# Side-chain replacements in a minibinder against Spx

The starting design is a 70-residue minibinder that lays an opening loop and two helices against its target, the regulatory protein Spx from Opitutae.

Target sequence: MSALTFYAHPKCSTCQKARDWLQRHGLAVIEKDIRTTPPSLAELRVMLQGQGGELRRLGNSSGIEYRALGLSAKLATMPEADFLRQLAGNGMLVKRPFLLGAGVALVGFREPAWAAALLKP

Starting design: SEEFYSPKDLAWFQRKIREHIANVRRVYRYLRRNGMLGTRRGRRMLERAIDLLYDHLDGFMDFLNYMANQ

The site is rich in lysine and arginine. In the binder's loop, E2 pairs with Spx K11 and E3 with Spx R96. Helix 1 rests on Spx S62 and R67, while helix 2 offers D51, D55 and D58 to a basic patch formed by Spx R56, R57, K95 and R110.

All structures and outcomes here are computed from models of the interface, not measured. Each step alters the parent, the best design so far, and only improvements are carried forward. Target residues are marked Spx; the rest are the binder's.

1. True or false: F4M, D55Y and H56Y change binding very little. False; predicted binding deteriorates sharply, with no reliable pose. F4 and H56 only graze the target, but D55 pairs with Spx R56, K95 and R110, so losing its charge is the likeliest cause.

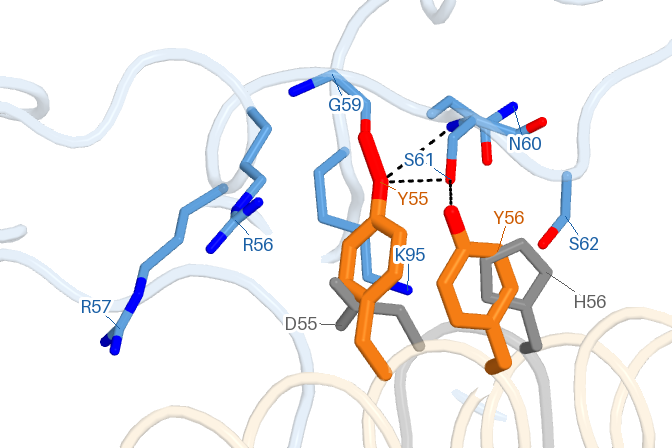
D55Y and H56Y with Spx R56, S62 and K95; old side chains are gray, new ones orange and target residues blue. Each close-up shows one of several predicted models, with close polar atoms joined by dashes; the description keeps to bonds found in a majority of the models.

2. Do E47D and R48N give better affinity than the parent has? Yes, better predicted affinity, and both are kept. On helix 2, R48 holds a positive charge near Spx R56. Neutral N48 instead hydrogen-bonds to Spx R57 and, through its backbone, to Spx R56. D47 only brushes the target, so relief of repulsion plausibly matters most.

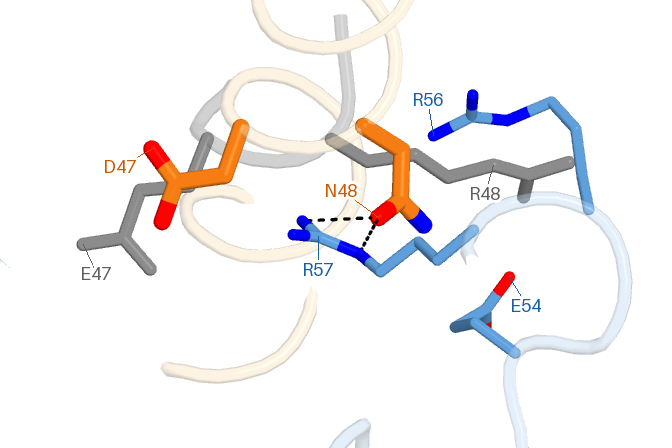
R48N and E47D with Spx E54, R56 and R57.

3. Is binding diminished in the I50V, M61R variant? Yes, it is predicted to be. Position 50 makes no lasting contact, while R61 brings like charge near Spx K17. Elsewhere on helix 2, D51 and D55 lose salt bridges to Spx R56, which may contribute.

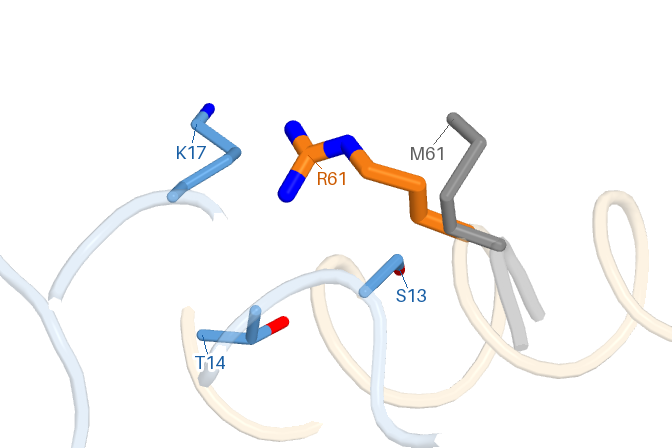
M61R with Spx S13, T14 and K17.

4. True or false: E3D and Y5F make little difference. False; modelled binding deteriorates. F5 still leans on Spx I64, and D3 still pairs with Spx R96. However, the shorter acid loses E3's hydrogen bond to the Spx I64 backbone, suggesting that reach matters here.

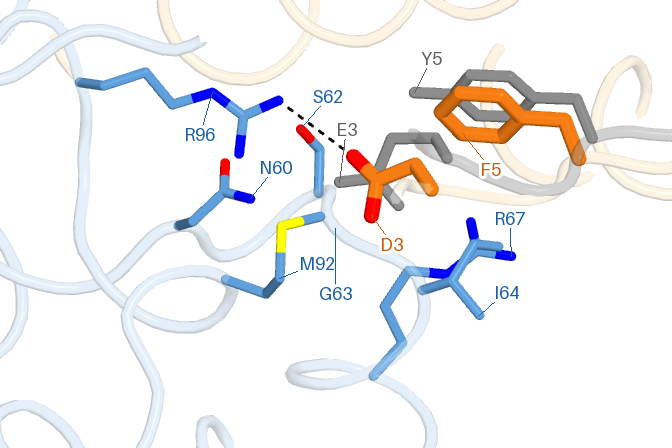
E3D and Y5F with Spx I64, M92 and R96.

5. Do E3A, F13L and D47E improve affinity? No, expected affinity is far poorer, and the binder cannot be placed with confidence. Alanine cannot make E3's polar contacts, a likely cost, though the F13 ring that lies on Spx S62 also goes.

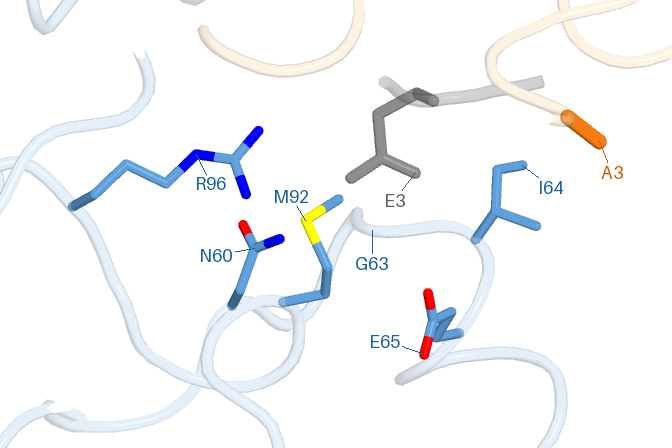
E3A laid onto the parent's pose, with Spx I64, M92 and R96.

6. Is binding diminished with S1E, E3I and D55Q? Yes, greatly in the prediction, which finds no dependable pose. S1 contributes little contact, but E3 pairs with Spx R96 and D55 with Spx R56 and K95. Neutralizing both probably removes two anchors at once.

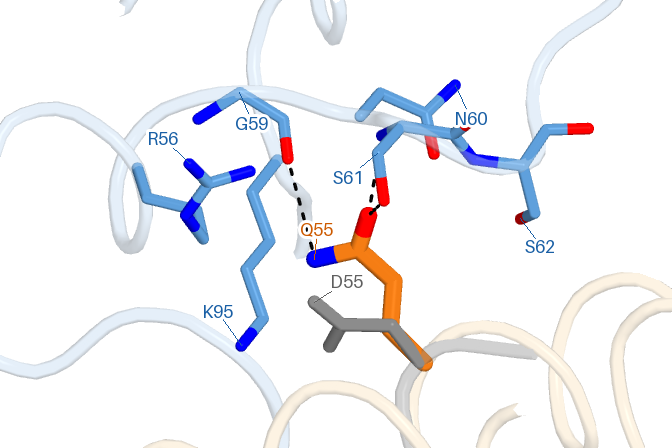
D55Q with Spx R56, S62 and K95.

7. True or false: R44M and D47T leave binding much as it is. False; computed binding deteriorates. Neither helix 2 position has much contact before or after, so the effect may be indirect: N48 loses its bond to Spx R57, and D51 its bridge to Spx R56.

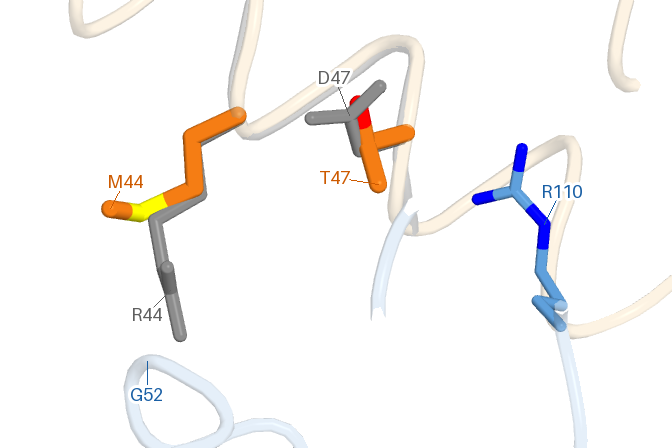
R44M and D47T with Spx G52 and R110, the parent laid onto the new pose.

8. Do E2T and D62L give better affinity? No, poorer predicted affinity. T2 gives up E2's packing against Spx R35 and M92. D62 hydrogen-bonds to both the backbone and side chain of Spx S13, which leucine's hydrocarbon cannot do. Either loss could matter.

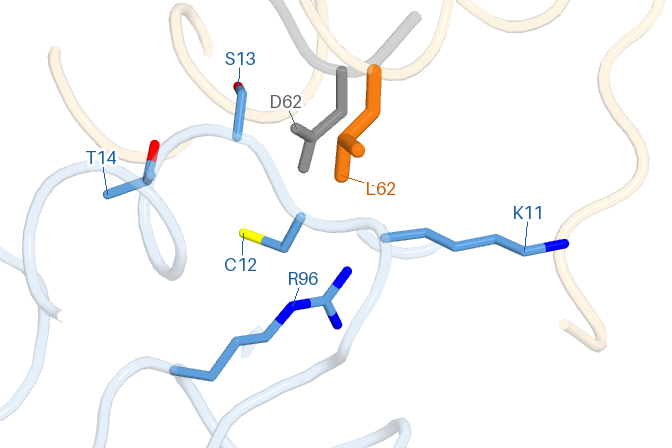
D62L with Spx K11, C12 and S13.

9. Is binding diminished in the E3Q, F13R, D62N variant? Yes, modelled binding is diminished. N62 preserves the bonds to Spx S13, so suspicion falls elsewhere. Q3 retains only packing against Spx I64, and R13, though bonded to the Spx S62 backbone, puts positive charge near Spx R67.

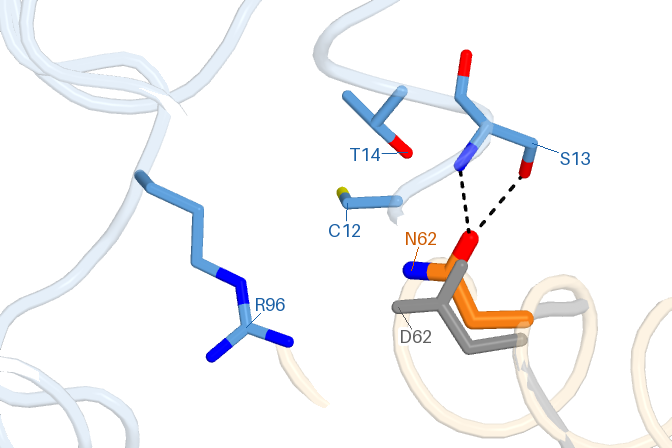
D62N with Spx C12, S13 and T14.

10. True or false: E2D, F13Y and R43L hardly alter binding. False; predicted binding improves, and all three pass into the parent. Where E2 only packs, D2 forms salt bridges with Spx K11 and R35. Y13 adds a hydroxyl to the ring and hydrogen-bonds to the Spx S62 backbone. Both gains may help; position 43 stays out of contact.

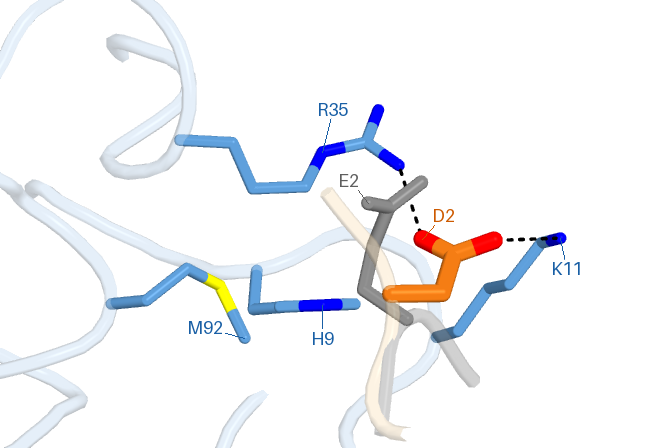
E2D with Spx K11, R35 and M92.

11. Do E3L, Y54D and D55G raise affinity above the parent's? No, computed affinity is far poorer. L3 trades E3's whole network for a contact with Spx H9, and G55 forfeits the bridges to Spx R56, K95 and R110. Pairing D54 with Spx R110 apparently cannot compensate.

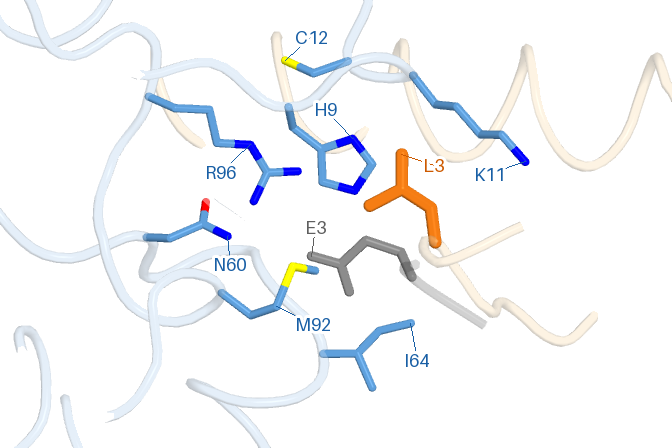
E3L with Spx H9, I64 and R96.

12. Is binding diminished by E3D, D51E and Y54E? Yes, in the model it is. D3 lets go of Spx I64 and R96, again suggesting too short a reach. E51 keeps its salt bridges, while the binder's E54 replaces ring packing against Spx R110 with a charge pair.

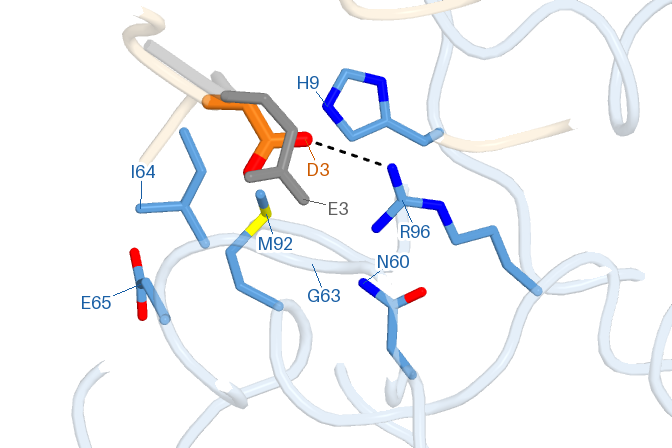
E3D with Spx I64, M92 and R96.

13. True or false: D2S, L52Y and D58V change binding very little. False; predicted binding falls steeply. Y52 lies against Spx R56 as leucine does. The likelier cost is charge, since S2 loses the bridges to Spx K11 and R35, and V58 the bridge to Spx R110.

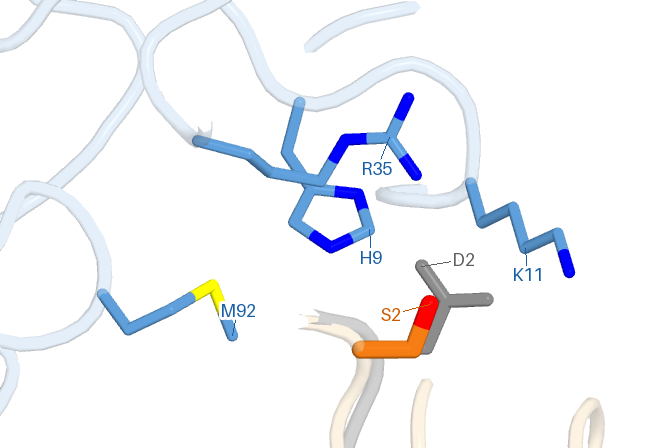
D2S with Spx K11, R35 and M92.

14. Do F4H, I21R and M61R give better affinity? Yes, better modelled affinity, and all three are carried forward. Position 4 still grazes Spx I64, and position 21 stays clear. Unlike methionine, R61 hydrogen-bonds to Spx S13 and T14, despite nearby Spx K17. E3 gains a bond to the Spx E65 backbone but loses its bridge to Spx R96. M61R also features in the setback of step 3, so any benefit seems to depend on context.

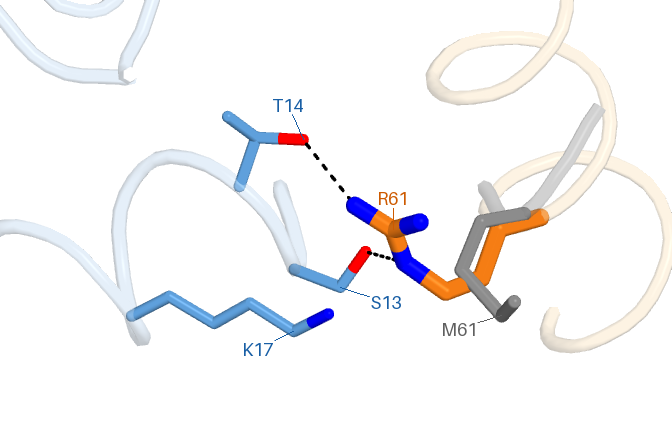
M61R with Spx S13, T14 and K17.

15. Is binding diminished in the D2S, W12V, Y54F variant? Yes, expected binding is much diminished. F54 maintains the packing against Spx R110. More probably at fault are S2, which again loses the salt bridges, and V12, too small to cover Spx S62 and R67 as tryptophan does.

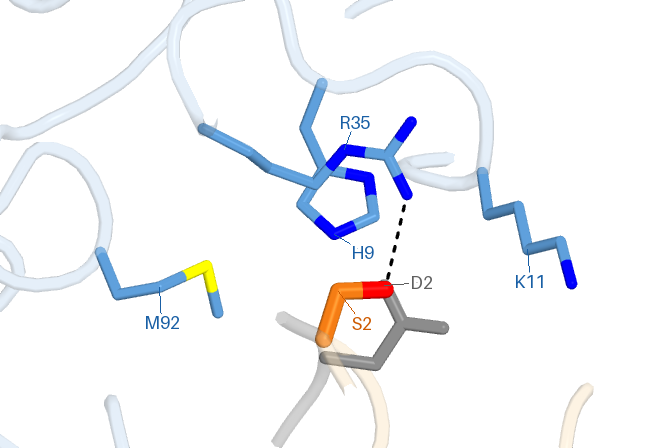
D2S with Spx H9, K11 and R35.

16. True or false: D2E, H56A and D58N have little effect. False; computed binding deteriorates badly. E2 keeps the charge but loses D2's contacts, A56 no longer reaches Spx S61 and S62, and N58 exchanges the Spx R110 bridge for a hydrogen bond to Spx S62. Their separate costs are unknown.

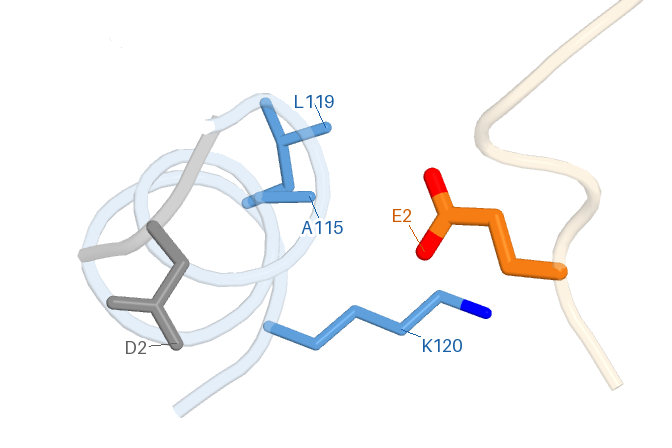
D2E with Spx A115, L119 and K120, the parent laid onto the new pose.

17. Do E3Q, H4L and Y13T improve on the parent's affinity? No, predicted affinity is far poorer, and no trustworthy pose emerges. H4 is peripheral, but E3 and Y13 both grip the backbone between Spx S62 and E65, so changing both may release that stretch.

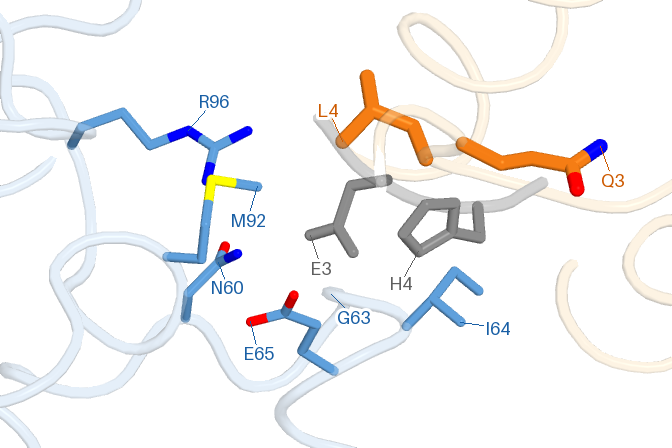
E3Q and H4L laid onto the parent's pose, with Spx N60, I64 and E65.

18. Is binding diminished with D9E, D47N and G59A? Yes, modelled binding is severely diminished. E9 still pairs with Spx R67 and position 59 still skims Spx S62, but N47 loses D47's hold on Spx R57. The pose shifts and some loop contacts break; which replacement drives this is unclear.

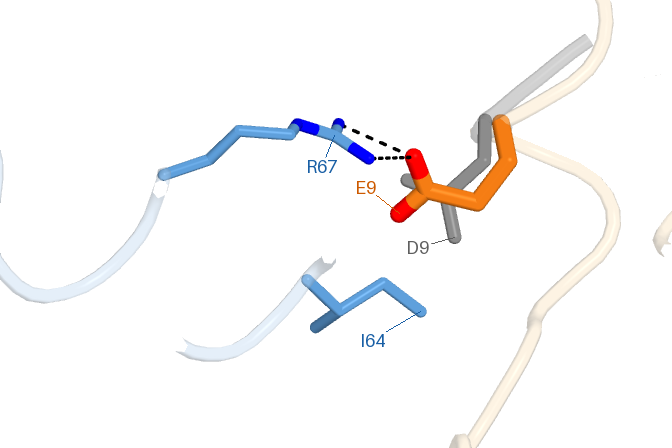
D9E with Spx I64 and R67.

19. True or false: K16L and N23K change binding very little. False; predicted binding deteriorates sharply. Neither helix 1 position has steady contact in the parent, and L16 even gains one with Spx S62. D47 loses its bridge to Spx R57 and N48 also loses contacts, but the local changes do not explain why.

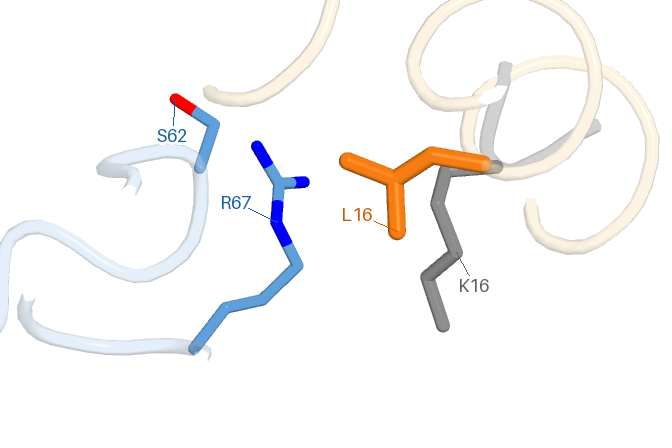
K16L with Spx S62 and R67.

The best design comes from step 14 and carries E2D, F4H, F13Y, I21R, R43L, E47D, R48N and M61R. It is predicted to bind far better than the start, with a confidently modelled interface.

Final design: SDEHYSPKDLAWYQRKIREHRANVRRVYRYLRRNGMLGTRRGLRMLDNAIDLLYDHLDGFRDFLNYMANQ

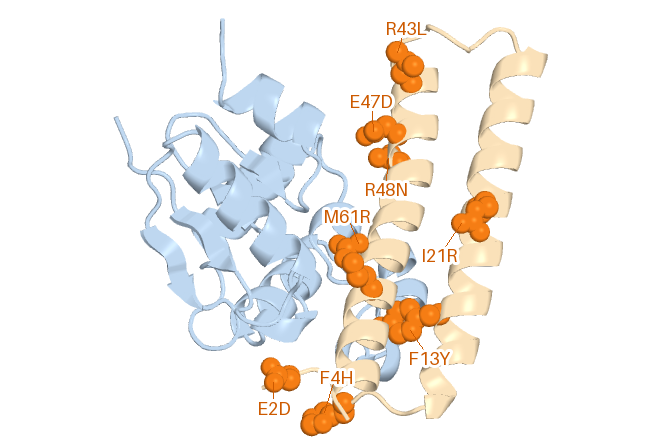
The final complex, with Spx pale blue, the binder pale orange and side chains that differ from the start as orange spheres.

Because replacements always come in groups, the preferences of single positions are inferences. In the loop, the predictions favor acids of particular lengths: aspartate at 2 for Spx K11 and R35, and glutamate at 3 to reach the backbone of Spx I64 and E65. Around Spx S62, I64 and R67, they favor aromatic Y5, W12 and Y13 alongside acidic D9.

On helix 2, they favor aspartates at 47, 51, 55 and 58 facing the basic patch, a neutral polar residue at 48, and hydrogen-bonding side chains at 61 and 62 for Spx S13 and T14. They disfavor stripping the interface acids of charge, shrinking the helix 1 rings, placing arginine beside Spx R56, and treating aspartate and glutamate as interchangeable.